Substitutions in a nanobody directed at Ferrovum bacteriohemerythrin

The target is a bacteriohemerythrin from Ferrovum, a member of a family of helical, non-heme iron proteins. The site is a largely helical surface where hydrophobic side chains lie among charged and polar ones. Every structure and effect described here is predicted, and none comes from measurement.

Target sequence: MYIHWDKSYEIGNPLIDTEHRLLIMLFRKLDVAIKSAEPEATIMRILLEVKKFADFHFTSEENLMHEVGYPDTAAHEEIHSALLAQLEVMIGRVSKKREMPDDLLYFLNEWILQHIAQEDQKIADFARFSEHRPIGEFTYPEYI

Starting nanobody sequence: EVQLVESGGGLVQAGGSLRLSCVASGITLRKNLLAWYRQPPGNERDWVATILLTLTSYADSVKGRFTVSRDNAKNTLYLQMNSLEPEDTATYYCWDFNNDIWGQGTLVTVSS

Modelled complex:
Amino acid sequence: MYIHWDKSYEIGNPLIDTEHRLLIMLFRKLDVAIKSAEPEATIMRILLEVKKFADFHFTSEENLMHEVGYPDTAAHEEIHSALLAQLEVMIGRVSKKREMPDDLLYFLNEWILQHIAQEDQKIADFARFSEHRPIGEFTYPEYI
Amino acid sequence: EVQLVESGGGLVQAGGSLRLSCVASGITLRKNLLAWYRQPPGNERDWVATILLTLTSYADSVKGRFTVSRDNAKNTLYLQMNSLEPEDTATYYCWDFNNDIWGQGTLVTVSS
Repeated sequence: MYIHWDKSYEIGNPLIDTEHRLLIMLFRKLDVAIKSAEPEATIMRILLEVKKFADFHFTSEENLMHEVGYPDTAAHEEIHSALLAQLEVMIGRVSKKREMPDDLLYFLNEWILQHIAQEDQKIADFARFSEHRPIGEFTYPEYI
Repeated sequence: EVQLVESGGGLVQAGGSLRLSCVASGITLRKNLLAWYRQPPGNERDWVATILLTLTSYADSVKGRFTVSRDNAKNTLYLQMNSLEPEDTATYYCWDFNNDIWGQGTLVTVSS
């Protein structure tokens, strides 16, 4: 499986777009380390980096959801918690059972990266809609 | 103990539909990574579909025909199989990734 930047990961939020690029770079760093047969300790350090950054990125998304009043915030926070929990289980299997690293790369691509691409676009779409809605009796001329 | 029990298999004609169930006891399925696999006669076990909360993923061979879902109140995982083909003939298994447990399987036979 080959992990590449795709323009569909750009949602028009500068912070989130930067975080998407960094996350994809970390996934590629992990892929290179696995394919180069780097020591297990090196693989585990990169996995910790991925976990911490995924957690950070989910927090950024959650903050954005709260800022814009995204109606499905609670459901998405639960998805984020479940993805992090599954990542933790997978990392533990690699450490204890020597689970195949390719299975971990598949999980990262199918579950973490696909979720990010799909859900971040929905949040961004909602945020743009909310910016154009009137606020009570006050209207922002430059937003209409 | 902790068990997964599949049901709903049987004989169906090509083009037909079946819904498989996987009932869990001793564990709660809601937040777990759950999957359906199938083993065609004389072949290795193949991945079919995976679900985590509302997120789903499907093998290319079943996309658009099969739907995985979960009923949290019944602690049950489902696989809705539509437009069945003879190539779908297999024993179907559910799997809980978090606990690394499998069901016993349910046989699906699709005749032409």

Residues are numbered sequentially along each chain, with no antibody numbering scheme. At the outset, R30 and K31 in the binder's CDR1 form salt bridges with target E78, while L33 lies against target Q86 and W111. CDR2 covers the target's surface from E78 to L83, along with W111 and H115, and CDR3 meets it from Q86 to R93. Each mutant is made from the best design so far, called the template, and compared with it.

Mutant 1. With K31N, I51V and D100S, the predicted interaction loses much of the template's strength. Binder K31 in CDR1 had formed a salt bridge with target E78, which neutral asparagine cannot do. I51 in CDR2 and D100 in CDR3 had only grazed target W111 and R93, respectively. The mutant has no reliable modeled placement, and the loss cannot be assigned to any one substitution.

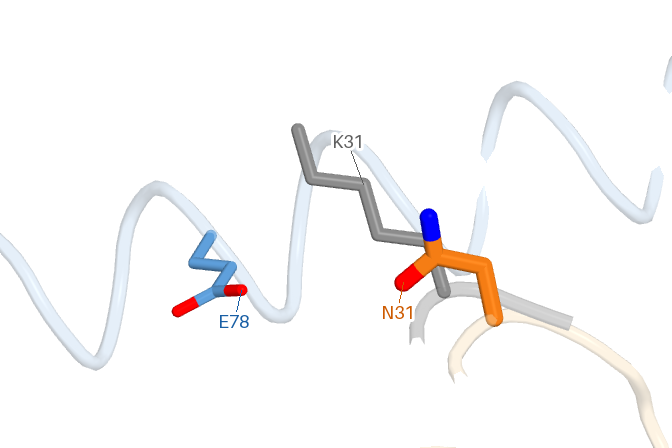
K31N is shown with target E78, with the old side chain in gray, the new one in orange and the target in blue. Here and below, any dashes link polar atoms that lie close in one sampled model; the text counts only contacts that most of the models share.

Mutant 2. The pair R30K and L55Y seems to diminish predicted affinity. In the template, binder R30 pairs with target E78, and L55 in CDR2 nestles against target I79, W111 and H115. Lysine keeps the charge but offers fewer hydrogen bonds, while tyrosine brings a larger, rigid ring. Either could matter, and the mutant's position is too uncertain to tell.

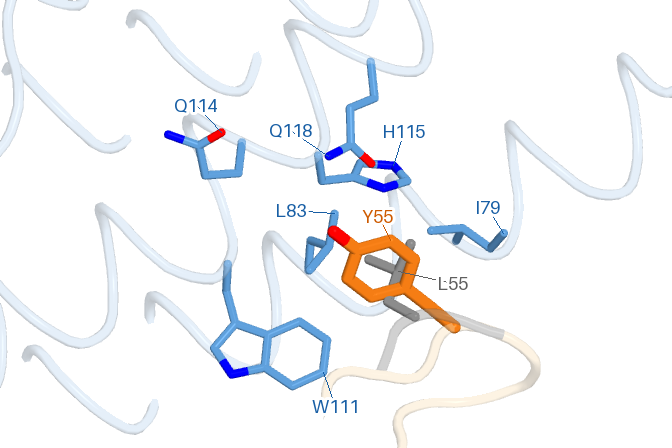
L55Y is shown with target I79, W111, H115 and their neighbors.

Mutant 3. When L55W is modeled, the complex is destabilized. This substitution isolates position 55, and no dependable arrangement replaces leucine's contacts with target I79, W111 and H115. Tryptophan is also hydrophobic, so the likely difficulty is size or shape, which could apply to tyrosine too.

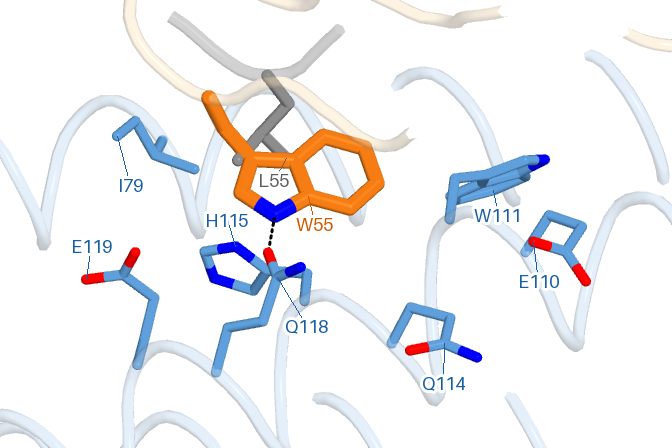
L55W is shown with target residues including I79, W111 and H115.

Mutant 4. Carrying L55D, the binder is expected to attach far less firmly. Aspartate puts a short, charged side chain where leucine had covered target I79, W111 and H115, and the complex cannot be modeled with confidence. Burying a carboxylate is costly. Together, the variants at 55 suggest a need for a nonpolar side chain of moderate size.

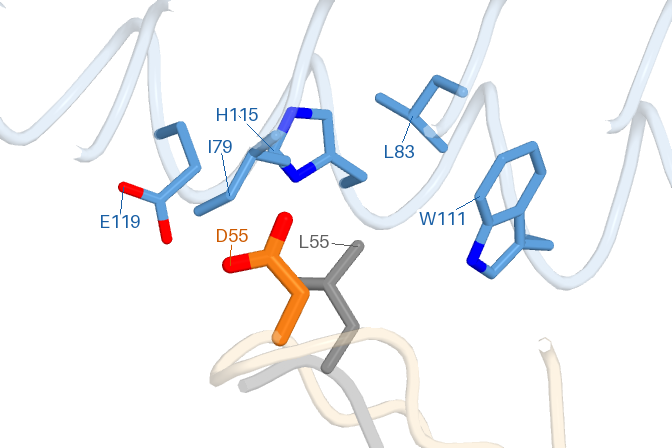
L55D is shown with target I79, L83, W111, H115 and E119.

Mutant 5. Together, L33M and S57R make predicted binding stronger. Binder M33 keeps leucine's contacts with target Q86 and W111 and also reaches F107, plausibly because methionine is longer and more flexible. In CDR2, S57 had hardly met target E110 and W111, whereas R57 lies against both and forms a salt bridge with E110. Either substitution may supply the gain. Binder K31 meanwhile loses its salt bridge with target E78, so that pairing appears dispensable here. This mutant becomes the template.

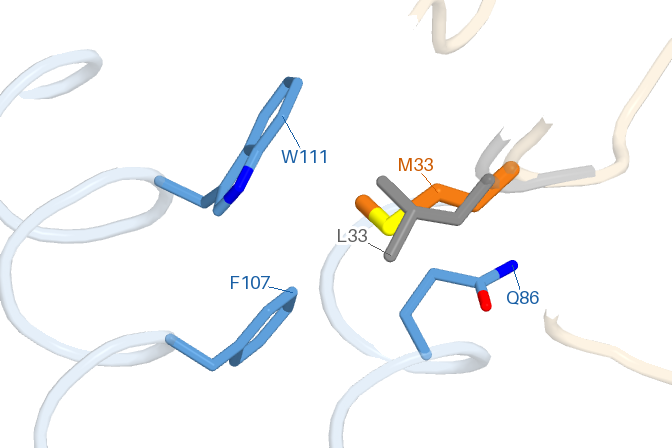
L33M is shown with target Q86, F107 and W111.

Mutant 6. The R57F binder is computed to bind far more weakly than the template. Arginine had laid its long chain against target E110 and W111 while pairing with the glutamate's charge. Phenylalanine might cover a tryptophan, but it offers a carboxylate no partner. That mismatch is a plausible cause, although the mutant yields no trustworthy geometry to confirm it.

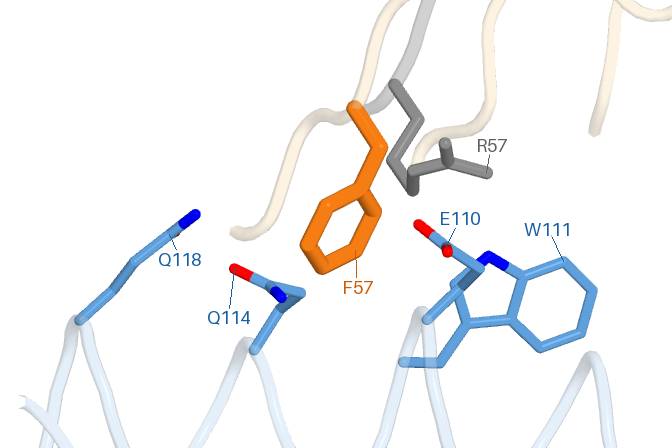
R57F is shown with target E110, W111, Q114 and Q118.

Mutant 7. The interaction made by the F97Y variant is predicted to gain strength over the template. In CDR3, F97 had rested on target Q86, V89 and M90, with a backbone hydrogen bond to R93. Y97 rests on V89, M90, R93 and E99, and forms a hydrogen bond with E99 in a target loop. The added hydroxyl probably helps by finding a polar partner while the ring still covers nonpolar surface. F97Y is carried forward.

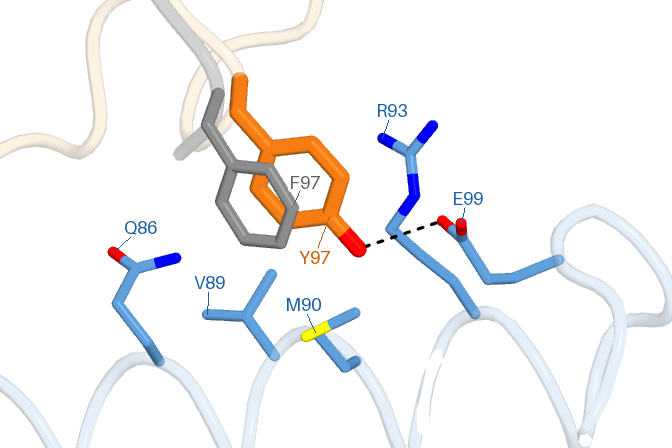
F97Y is shown with target Q86, V89, M90, R93 and E99.

Mutant 8. N32L appears to lower the modeled affinity. Neither asparagine nor leucine at this CDR1 position touches the target consistently, so the contacts do not explain the result. An effect on the loop's own shape is possible.

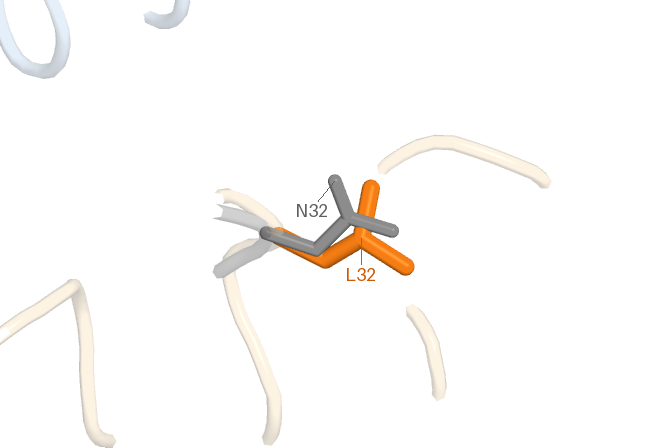
N32L is shown with no target residue near enough to be drawn.

Mutant 9. When M33I, L53H and Y97W are modeled together, the complex is greatly destabilized. All three alter contacting residues. Branched isoleucine lacks the reach of M33, which had met target Q86, F107 and W111. Histidine is more polar than L53 in CDR2, which had covered target E78, I79 and A82. Tryptophan lacks the hydroxyl that Y97 offered target E99. With no well-defined complex, these remain three possible causes.

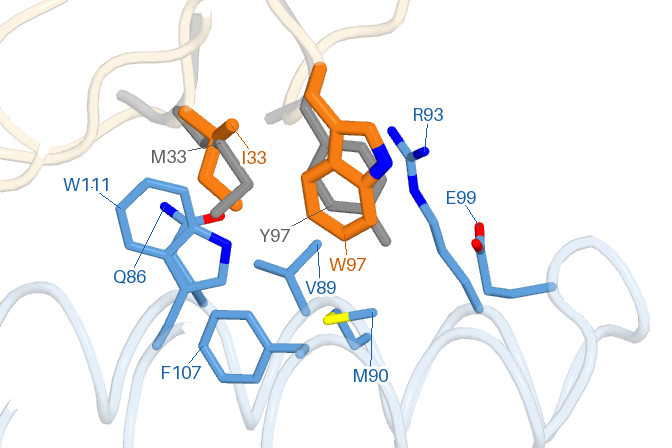
Y97W and M33I are shown with target Q86, V89, M90, R93, E99, F107 and W111.

Mutant 10. With R57V, the binder should attach much less firmly, according to the prediction. Valine has neither arginine's charge for target E110 nor its length for lying along W111, and the mutant settles into no clear position. Since serine, phenylalanine and valine all belong to less favored designs, position 57 seems to prefer a long, positive side chain.

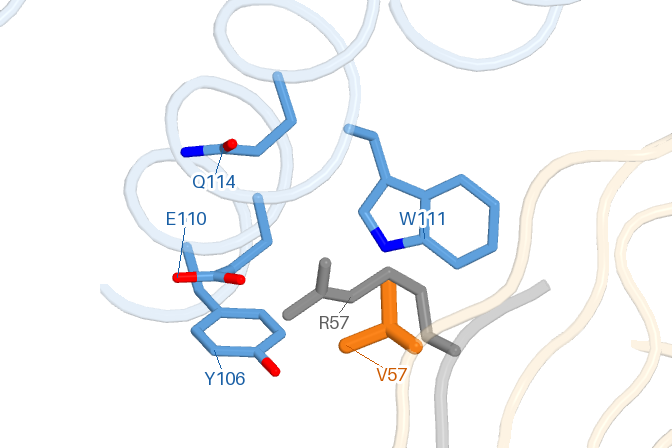
R57V is shown with target Y106, E110, W111 and Q114.

Mutant 11. D100E strengthens the computed binding. In the template, D100 in CDR3 forms a salt bridge with target R98. Glutamate keeps that bridge, adds another with target R93 and also lies against R93. Because the charge is unchanged, the gain most likely comes from the extra methylene, which lets one carboxylate reach both arginines. E100 joins the template.

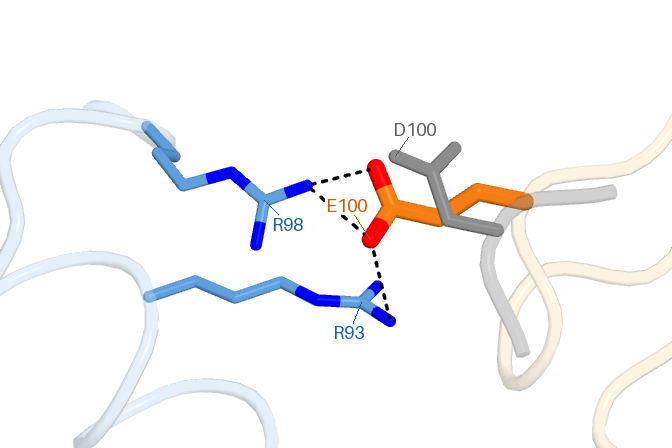
D100E is shown with target R93 and R98.

Mutant 12. A binder combining K31L and L52D is predicted to bind much more weakly than the template. Binder K31 by now only brushes target E78, whereas L52 in CDR2 sits against target A82 and W111. Placing a charge on that nonpolar patch is the likelier cause, as with L55D. However, the substitutions are not separated, and the mutant's placement is unreliable.

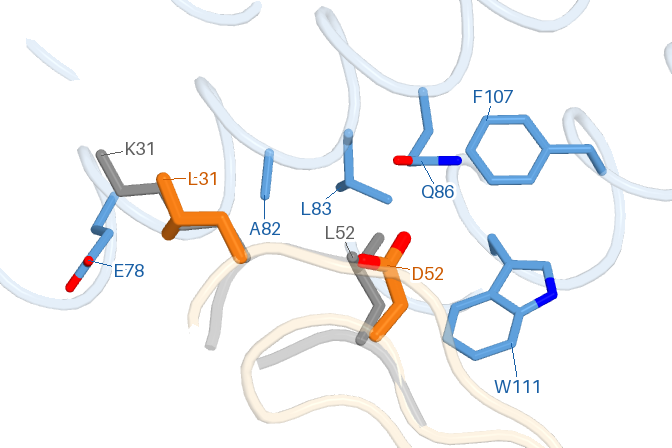
L52D and K31L are shown with the mutant laid onto the template's pose, near target residues including E78, A82 and W111.

Mutant 13. With L53I and E100Q, the modeled interaction loses strength against the template. Binder I53 keeps contact with target A82 but gives up E78 and I79. Q100 still lies against target R93 and forms a hydrogen bond with it, but the neutral amide loses both salt bridges, to R93 and R98. Backbone hydrogen bonds from binder Y97 and N98 to target R93 also disappear. Both substitutions shed contacts, so either may contribute.

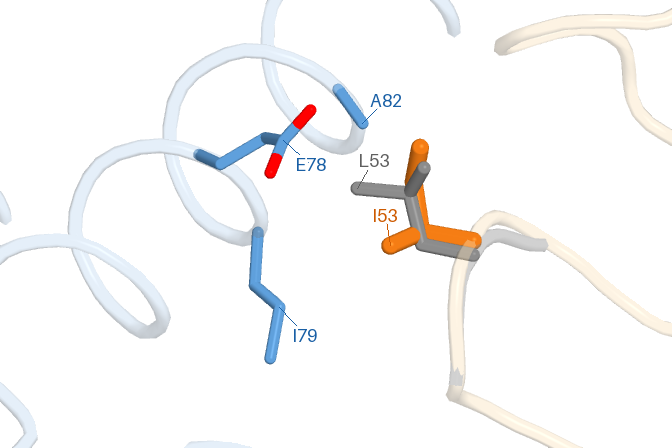
L53I is shown with target E78, I79 and A82.

Mutant 14. The combination of T50S, T54D and E100S seems to reduce predicted affinity sharply. In CDR2, S50 touches target W111 as threonine did, while D54 loses threonine's faint contact with target I79. S100 makes a hydrogen bond with target R93 in place of two salt bridges, and binder L52 loses contact with target A82. Removing the charge at 100 again accompanies a loss, though the new charge at 54 may share responsibility.

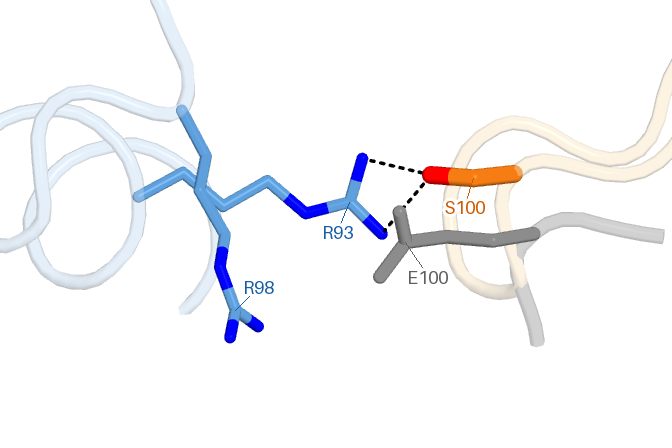
E100S is shown with target R93 and R98.

Mutant 15. When T50S, L53V and N98L are modeled, the complex is stabilized. Binder S50 still meets target W111, so T50S alone is unlikely to explain mutant 14. V53 keeps target E78 and I79 but gives up A82. In CDR3, L98 trades asparagine's hydrogen bond with target Q86 for nonpolar contact with V89, retaining the backbone bond to R93. Elsewhere, binder L55 gains contact with target H115, and Y97 loses a hydrogen bond to R93. Better nonpolar packing may account for the gain, but no single substitution can be credited. All three are kept.

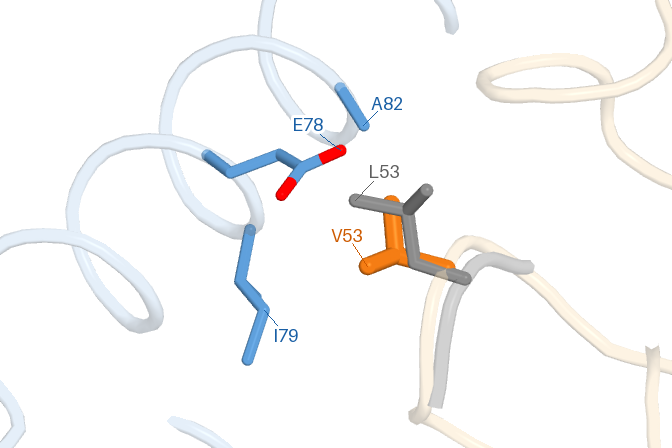
L53V is shown with target E78, I79 and A82.

The best design overall is mutant 15, which carries L33M, T50S, L53V, S57R, F97Y, N98L and D100E. It is predicted to bind far better than the starting nanobody, and its interface is modeled with confidence.

Final nanobody sequence: EVQLVESGGGLVQAGGSLRLSCVASGITLRKNMLAWYRQPPGNERDWVASILVTLTRYADSVKGRFTVSRDNAKNTLYLQMNSLEPEDTATYYCWDYLNEIWGQGTLVTVSS

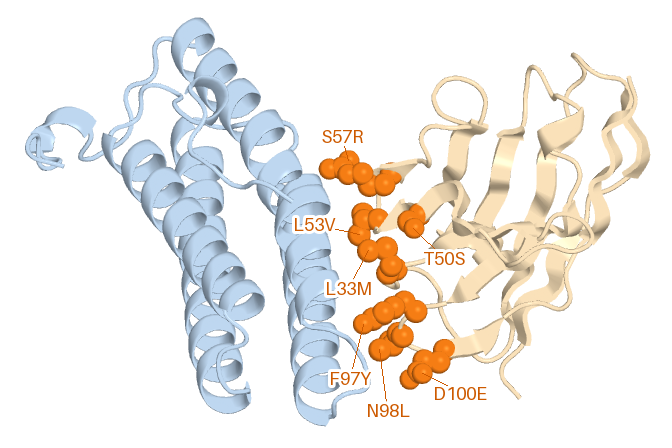
The whole final complex is shown with the target in pale blue, the binder in pale orange and the side chains that differ from the start as orange spheres.

The predictions favor a nonpolar center built around target W111 and its neighbors I79, A82, L83, F107 and H115. Leucines at binder positions 52 and 55 and methionine at 33 cover this surface, with serine at 50 and valine at 53 accommodated beside them. Position 57 favors arginine against target E110 and W111, although the final model retains its packing without the salt bridge.

In CDR3, the predictions favor tyrosine at 97, to cover target M90 and form a hydrogen bond with E99, and glutamate at 100, to reach target R93 and R98. Leucine at 98 fits against target V89, though it is never tested alone. The clearest changes to avoid are a bulky ring or an acid at 55, phenylalanine or valine at 57, and leucine at 32. Evidence from combined substitutions also argues against an acid at 52 and against removing the negative charge at 100.